Interviewer: The starting design is an 84-residue minibinder against aminopyrimidine aminohydrolase from Bacillales. How does it sit?

Target: MSFTQYLREKADSIWQANHKHPFVQEIGSGTLDIEAFKYYMKQDYLYLIEYSRVFALGAVKAPDLETMAIFSNYLQSTLNEEMALHRSYAKRLGISEEELENEEPAATTLSYSSYMISEAQKGSLAHLIAAILPCAWSYAEIGQTLATIPGAMDHPNYGEWVQMYQSEEFAEIANWLKQQLDSLTASVNEKEKEQLEAIFIRSSQFEYLFWEMSYQQRSWT

Starting binder: MIFLAIRKEIEALSSSYKYDLYRLRNGELFLVEFPDGDSYLIEARRNPDSTSTSPSDVEARYNVEIRRLTPEEVAEIKRRYLGQ

Folding the sequences together gives this model.
Amino acid sequence: MSFTQYLREKADSIWQANHKHPFVQEIGSGTLDIEAFKYYMKQDYLYLIEYSRVFALGAVKAPDLETMAIFSNYLQSTLNEEMALHRSYAKRLGISEEELENEEPAATTLSYSSYMISEAQKGSLAHLIAAILPCAWSYAEIGQTLATIPGAMDHPNYGEWVQMYQSEEFAEIANWLKQQLDSLTASVNEKEKEQLEAIFIRSSQFEYLFWEMSYQQRSWT
Amino acid sequence: MIFLAIRKEIEALSSSYKYDLYRLRNGELFLVEFPDGDSYLIEARRNPDSTSTSPSDVEARYNVEIRRLTPEEVAEIKRRYLGQ
Repeated sequence: MSFTQYLREKADSIWQANHKHPFVQEIGSGTLDIEAFKYYMKQDYLYLIEYSRVFALGAVKAPDLETMAIFSNYLQSTLNEEMALHRSYAKRLGISEEELENEEPAATTLSYSSYMISEAQKGSLAHLIAAILPCAWSYAEIGQTLATIPGAMDHPNYGEWVQMYQSEEFAEIANWLKQQLDSLTASVNEKEKEQLEAIFIRSSQFEYLFWEMSYQQRSWT
Repeated sequence: MIFLAIRKEIEALSSSYKYDLYRLRNGELFLVEFPDGDSYLIEARRNPDSTSTSPSDVEARYNVEIRRLTPEEVAEIKRRYLGQ
């Protein structure tokens, strides 16, 4: 059993909670309150900015030129293509570019992004990957699950979200990160594996809190 | 990988960092609008013969076609794919 498969098994209860969260399920069924989704889109935009900083740190920590180039490409993809797609999607939902640029991070958004950056800065490349892998991997898992729901990918407001995260291109990000983490942990001791597990679980918990924040449209309470 | 493939085409068309990007159907068709008013359709079809996932192999992975659009074509694309 690979280390990332072990992590997925250890996180199963929180990942099942993520899958079953009303926000996620209502994207699939098309019944989510559009104001909750718009709130999510604005907070996710802020999260994405900080997520891109972690890719920059990944390039700094890369052990070879190929790995550095791949992190650099993910940084560029996030800053250019993902951000442009996000702005265009937000505009179609009635969120102006000014609203996105002026959005303030909610407590959960700030806490999650600060946690990610802190673990990425202070640890090894493996610690960095453990911090960001739940985001990439759980979104791919959720997207693939929701895509099996009839009509989910065609919904006028939520179909684009499902299409994005069920895509092969998005799954490639998660798969590459899993491969790197499995390789980096082939020879690490049990204490380091315990640290990586704790990070993976905490980021998975932040994923759940992000869904809850979005569903309740909660800022600082 | 697909974003790397289309980025190479976008950079060849303009040095502008600020452009609007729309993902049309199946994630392989994109509309790009530059601030100066030029617009392009980009189709990045995955090459079925390539199994590489390395960014250095992007040109083997994707066949990219690009076409400049008239304002009328842009309006039709937005109506057809984006509900505008």

Designer: Its first helix and first strand lie against the target's helical stretch from Asn73 to Ser88, and several binder arginines pair with target glutamates. All structures and outcomes here come from computation, not measurement. Each step is compared with the parent sequence, the best design so far.

Interviewer: The first binder replacements are Leu4Arg and Thr53Ser. Leu4 rests on target Asn73; Thr53 has no steady contact. Is the binder stickier?

Designer: No, it is predicted to be less sticky, with no reliable pose. Arginine may fit poorly here, though neither replacement is isolated. The parent stays.

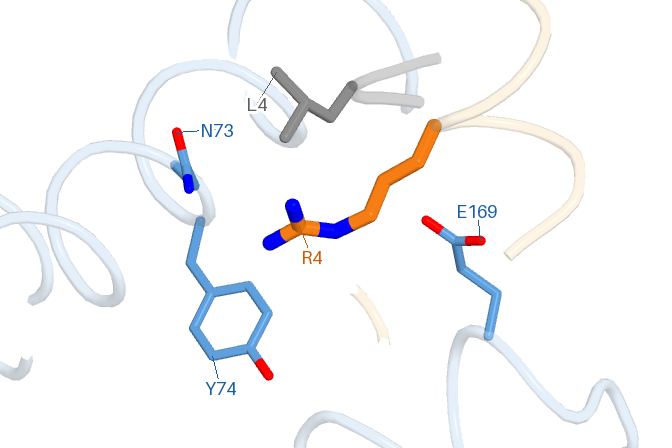
Leu4Arg near target Asn73, Tyr74 and Glu169, with the old side chain gray, the new orange and target residues blue. These views use one predicted model apiece and draw its polar contacts as dashes; some don't hold up in repeat predictions, and the text doesn't count them.

Interviewer: Met1 grazes target Glu172, and Pro55 sits against target Ile70. What do Met1Lys and Pro55Val do to affinity?

Designer: They lower predicted affinity and are dropped. The placement is uncertain, but proline's rigid ring may help shape its loop.

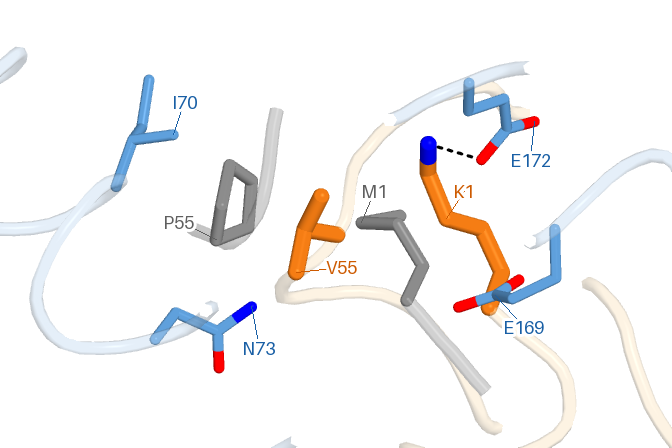
Pro55Val and Met1Lys with target Ile70, Asn73 and Glu172.

Interviewer: Leu21 nestles among target Glu81, Ala84 and Leu85, its backbone hydrogen-bonded to Ser88. Arg46 pairs with target Glu168. Do Leu21Tyr and Arg46Lys strengthen binding?

Designer: No, modelled binding weakens, so the parent stands. No clear pose emerges; tyrosine may be too bulky for leucine's niche.

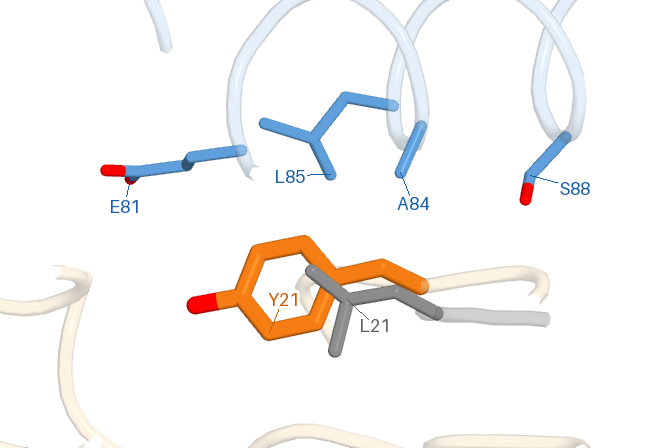
Leu21Tyr among target Glu81, Ala84, Leu85 and Ser88.

Interviewer: Leu4Arg returns beside target Asn73, now with Ser54Asp, where serine brushes target Glu66. Is binding enhanced?

Designer: No, predicted binding is diminished, the pose is unsettled, and neither stays. Leu4Arg is again suspect, though aspartate could also repel that glutamate.

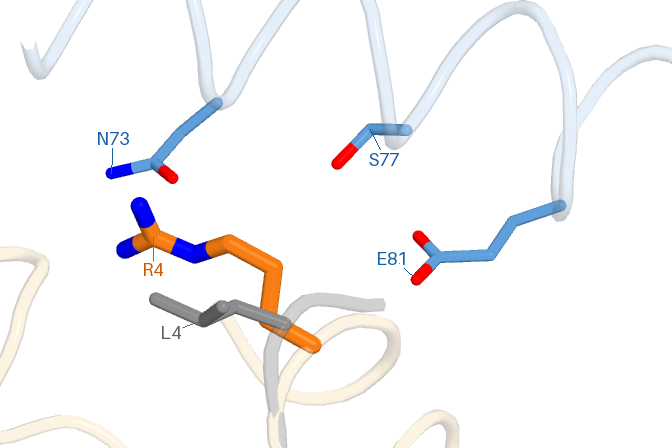
Leu4Arg with target Asn73, Ser77 and Glu81.

Interviewer: Leu4Tyr alters the same contact, and Asp20Tyr replaces a residue skimming target Lys91. Weaker than the parent sequence, or stronger?

Designer: Weaker, the prediction says, so both are set aside. Without a dependable pose, crowding by a ring at binder position 4 is only a guess.

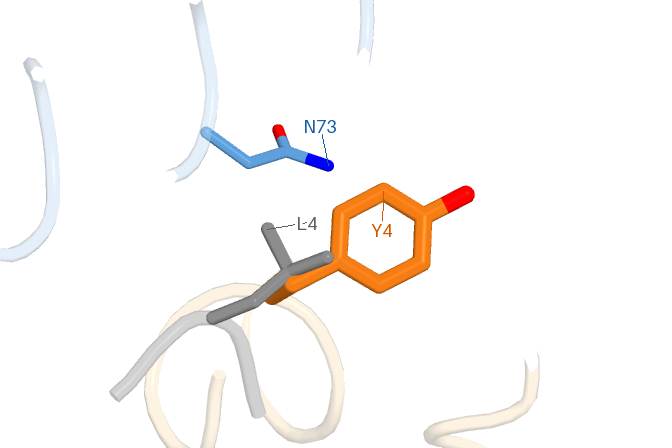
Leu4Tyr beside target Asn73.

Interviewer: Neither Phe30 nor Ser56 touches the target steadily. Are Phe30Tyr and Ser56Leu a gain or a loss for binding?

Designer: A large predicted gain, and both enter the parent sequence. Tyr30 meets target Leu85, while Leu56 covers target Ala69 and Ile70. Binder Met1 also settles against target Asn73 and Tyr74, though binder Ile6 leaves target Glu81. Shielding more nonpolar surface from water probably helps, and either replacement could contribute.

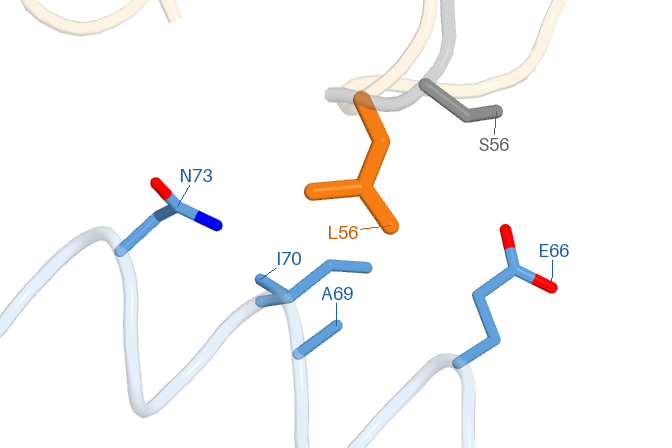
Ser56Leu with target Glu66, Ala69, Ile70 and Asn73.

Interviewer: Glu9 lacks a steady contact, and Tyr17 just reaches target Asn80. Do Glu9Ala and Tyr17Ser make the binder stickier?

Designer: Yes, stickier as modelled, and both carry forward. Neither new residue engages the target consistently, so the contacts don't explain it.

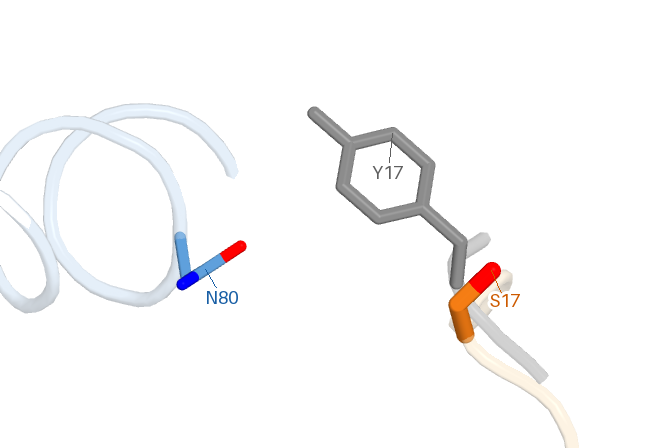
Tyr17Ser near target Asn80.

Interviewer: Tyr19 lightly touches target Asn80, Glu81 and Ala84; Arg61 forms a salt bridge with target Glu172. What do Tyr19Lys and Arg61Met do to affinity?

Designer: Computed affinity falls sharply, and neither is kept. The pose is unresolved, but uncharged methionine cannot form that bridge, a plausible cost.

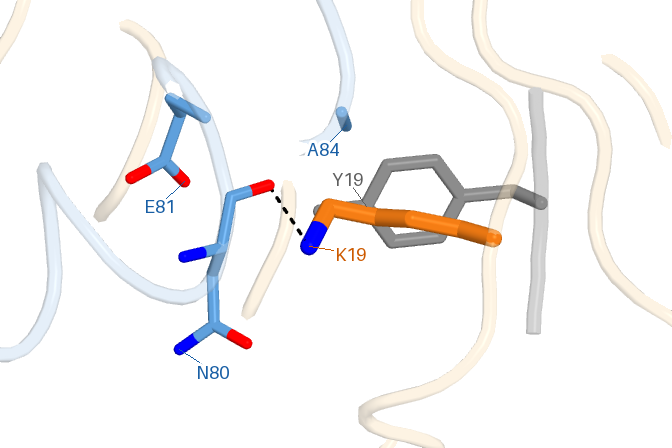
Tyr19Lys near target Asn80, Glu81 and Ala84.

Interviewer: Phe3 lies across target Ser77, Glu81 and Leu85; Arg46 now bridges target Glu168 and Glu172. Do Phe3Met and Arg46Lys strengthen binding?

Designer: No, predicted binding gets weaker, so the parent holds. Lys46 preserves both bridges, but Met3 touches only target Glu81. Binder Arg61 loses its bridge, while binder Arg7 gains a hydrogen bond to target Asn73's backbone. Losing the broad aromatic ring seems the likelier cause.

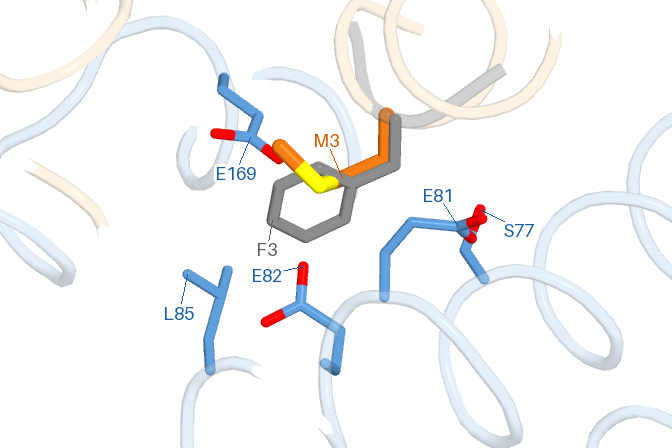
Phe3Met with target Ser77, Glu81, Glu82 and Leu85.

Interviewer: Is binding enhanced by Arg46His, at those same bridges, with Pro55Trp, over target Ile70?

Designer: No, it is greatly diminished in the prediction, and both are dropped. His46 touches target Glu168 but loses both bridges. Trp55 spans target Ile70, Glu172 and Trp176, and binder Asn26 gains a hydrogen bond to target Gln163, yet binder Leu21 lets go of target Ala84 and Ser88. The new contacts apparently cannot repay the lost charge pairing and loosened strand.

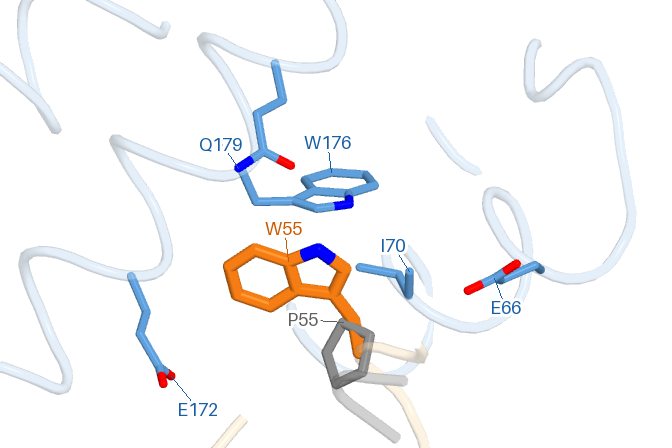
Pro55Trp with target Ile70, Glu172 and Trp176.

Interviewer: Arg7 hydrogen-bonds to target Asn73 and Ser77, leans on Gln76 and forms a salt bridge with Glu81. With Arg7Val, plus Phe3Leu over target Leu85, is binding weaker or stronger?

Designer: Much weaker is the expectation, with no trustworthy pose, so the parent remains. Valine cannot supply those polar bonds, and leucine probably covers less than the ring.

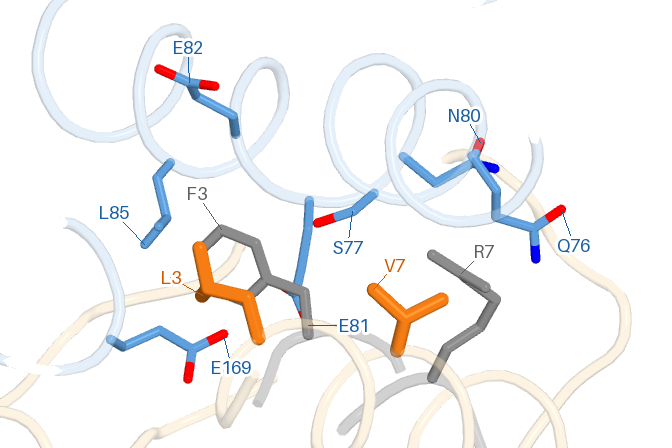
Arg7Val and Phe3Leu with target Ser77, Glu81 and Leu85.

Interviewer: Arg7Asp changes that same network, and Leu56Ile changes the residue on target Ala69 and Ile70. Gain or loss?

Designer: A large computed loss, and neither stays. The geometry is unclear, but aspartate is short and probably repels target Glu81. Isoleucine's effect cannot be separated.

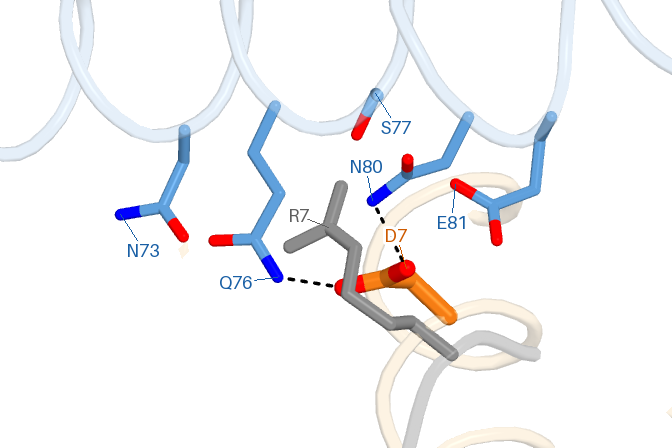
Arg7Asp with target Asn73, Ser77 and Glu81.

Interviewer: Ala44 has no lasting target contact, and Ser54 only grazes target Glu66. Do Ala44Val and Ser54His make the binder stickier?

Designer: Yes, far stickier by prediction, and both join the parent sequence. His54 rests against target Glu66 and hydrogen-bonds to it, suggesting that its longer reach helps. Val44 makes no steady contact, though valine suits strands and might support the fold.

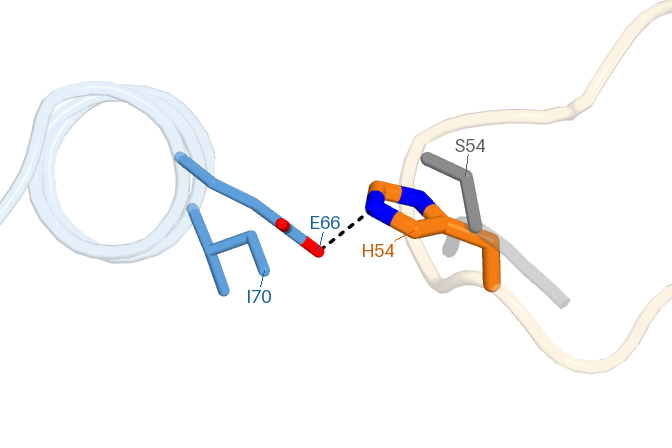
Ser54His with target Glu66 and Ile70.

Interviewer: Binder Tyr30 contacts target Leu85, and binder Leu82 contacts target Arg92. What do Tyr30Ala and Leu82Pro do to affinity?

Designer: They lower expected affinity steeply, leaving no convincing pose, and are discarded. Alanine lacks the ring's reach, and proline may disrupt the binder's second helix.

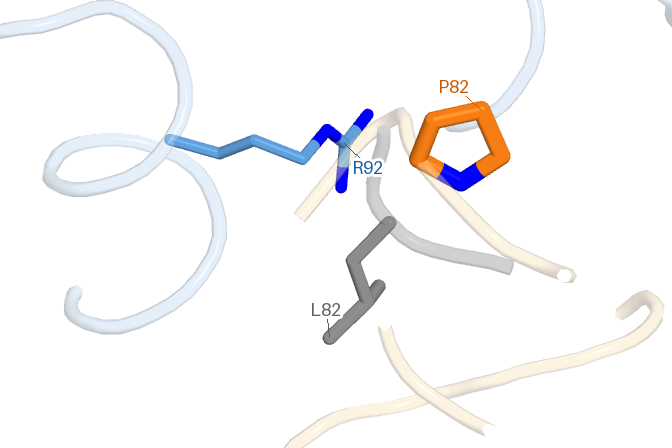
Leu82Pro near target Arg92, overlaid on the parent's pose.

Interviewer: Met1 now lies on target Asn73 and Tyr74, with a backbone hydrogen bond to Glu172. Tyr22 rests on target Ser88. Do Met1Phe and Tyr22Lys strengthen binding?

Designer: No, modelled binding is far weaker, so the parent stands. The arrangement is uncertain; phenylalanine may not fit where flexible methionine does, or lysine may pack less well than tyrosine.

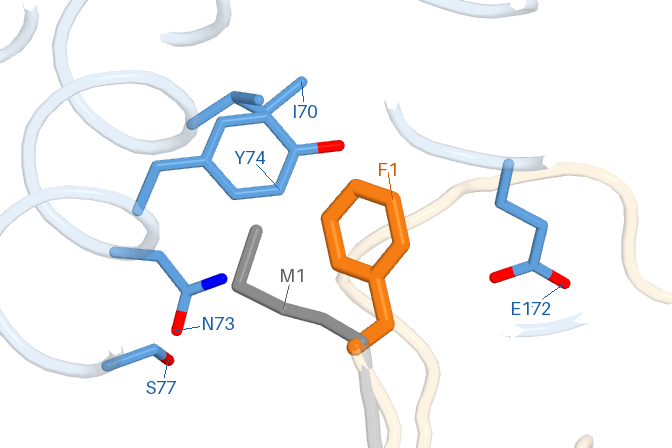
Met1Phe with target Asn73, Tyr74 and Glu172.

Interviewer: Is binding enhanced by Leu4Met, at target Asn73, with Arg7Glu, at the bridge to target Glu81?

Designer: No, predicted binding is much diminished, and neither is kept. Met4 retains leucine's contact. Glu7 hydrogen-bonds to target Gln76 and Asn80 instead, but puts negative charge beside Glu81. Binder Ile6 and Tyr19 gain contacts with that glutamate, while Met1 loses its backbone bond. Trading attraction for repulsion probably dominates.

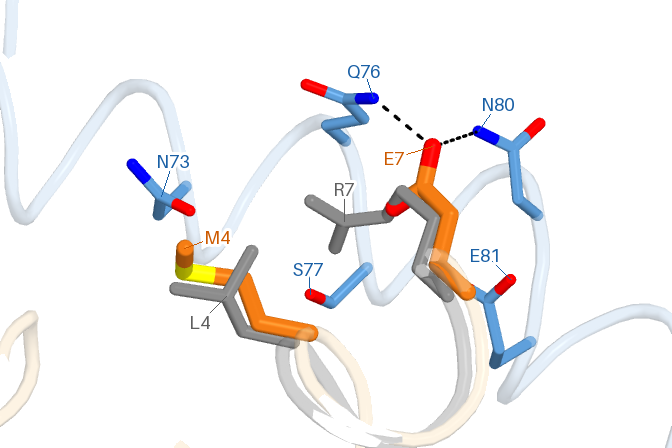
Arg7Glu and Leu4Met with target Asn73, Gln76, Asn80 and Glu81.

Interviewer: Take Arg7Asp, again facing target Glu81, with Leu21Gln, in the niche by target Ala84 and Leu85. Weaker or stronger?

Designer: Far weaker, as computed, leaving the parent unchanged. No pose is reliable, but charge repulsion and a polar amide against nonpolar surface could both hurt.

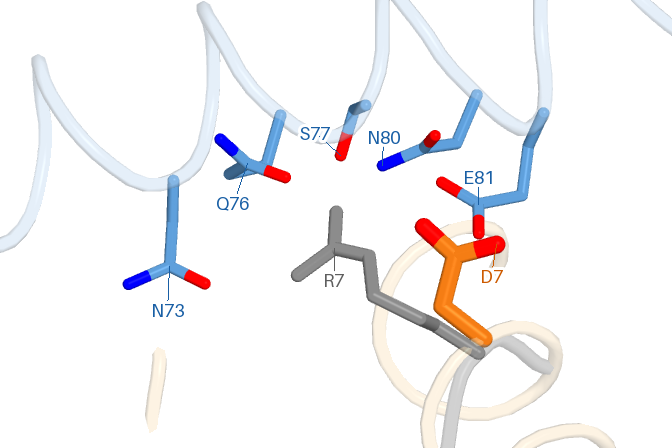
Arg7Asp near target Asn73, Ser77 and Glu81, overlaid on the parent's pose.

Interviewer: Leu21Lys alters that niche too, and Leu82Gln alters the contact with target Arg92. A gain or a loss?

Designer: A large predicted loss, with the placement unresolved, so neither carries forward. Both remove hydrophobic side chains, and burying lysine's charge may be costly even near target Glu81.

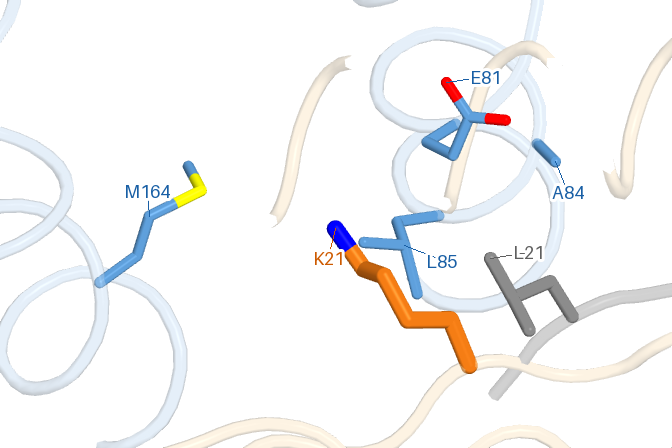
Leu21Lys near target Glu81, Ala84, Leu85 and Met164, overlaid on the parent's pose.

Interviewer: Which design comes out best overall?

Designer: The one carrying Glu9Ala, Tyr17Ser, Phe30Tyr, Ala44Val, Ser54His and Ser56Leu. It is predicted to bind far better than the start, with a confidently modelled interface.

Final binder: MIFLAIRKAIEALSSSSKYDLYRLRNGELYLVEFPDGDSYLIEVRRNPDSTSTHPLDVEARYNVEIRRLTPEEVAEIKRRYLGQ

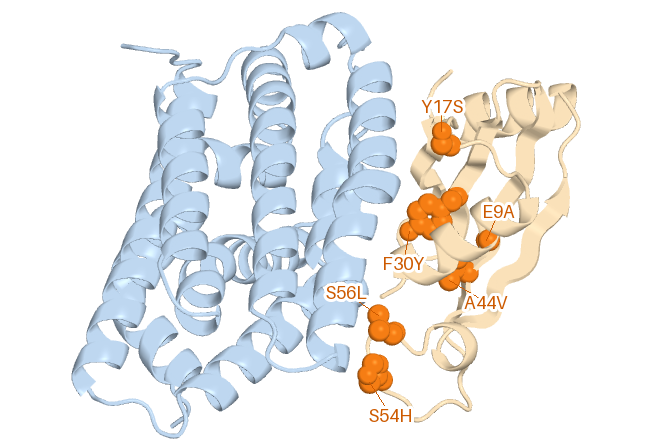
The final complex, with the target pale blue, the binder pale orange and side chains that differ from the start as orange spheres.

Interviewer: What does this target want from a binder?

Designer: The predictions favor hydrophobic cover on two patches. Binder Phe3, Leu21 and Tyr30 gather around target Leu85, while binder Pro55 and Leu56 cover target Ile70. Binder Met1 and Leu4 add packing at target Asn73, as binder Tyr22 and Leu82 do at target Ser88 and Arg92, respectively.

They also favor partners for the target's glutamates: binder Arg7 for Glu81, binder Arg46 and Arg61 around Glu168 and Glu172, and a hydrogen-bonding binder His54 for Glu66.

Because replacements come in pairs, single-position lessons remain inferences. Still, the predictions argue against acidic or short side chains at binder position 7, bulky or polar ones at 21, arginine or tyrosine at 4, and giving up the aromatic rings at 3 and 30 or the positive charges at 46 and 61.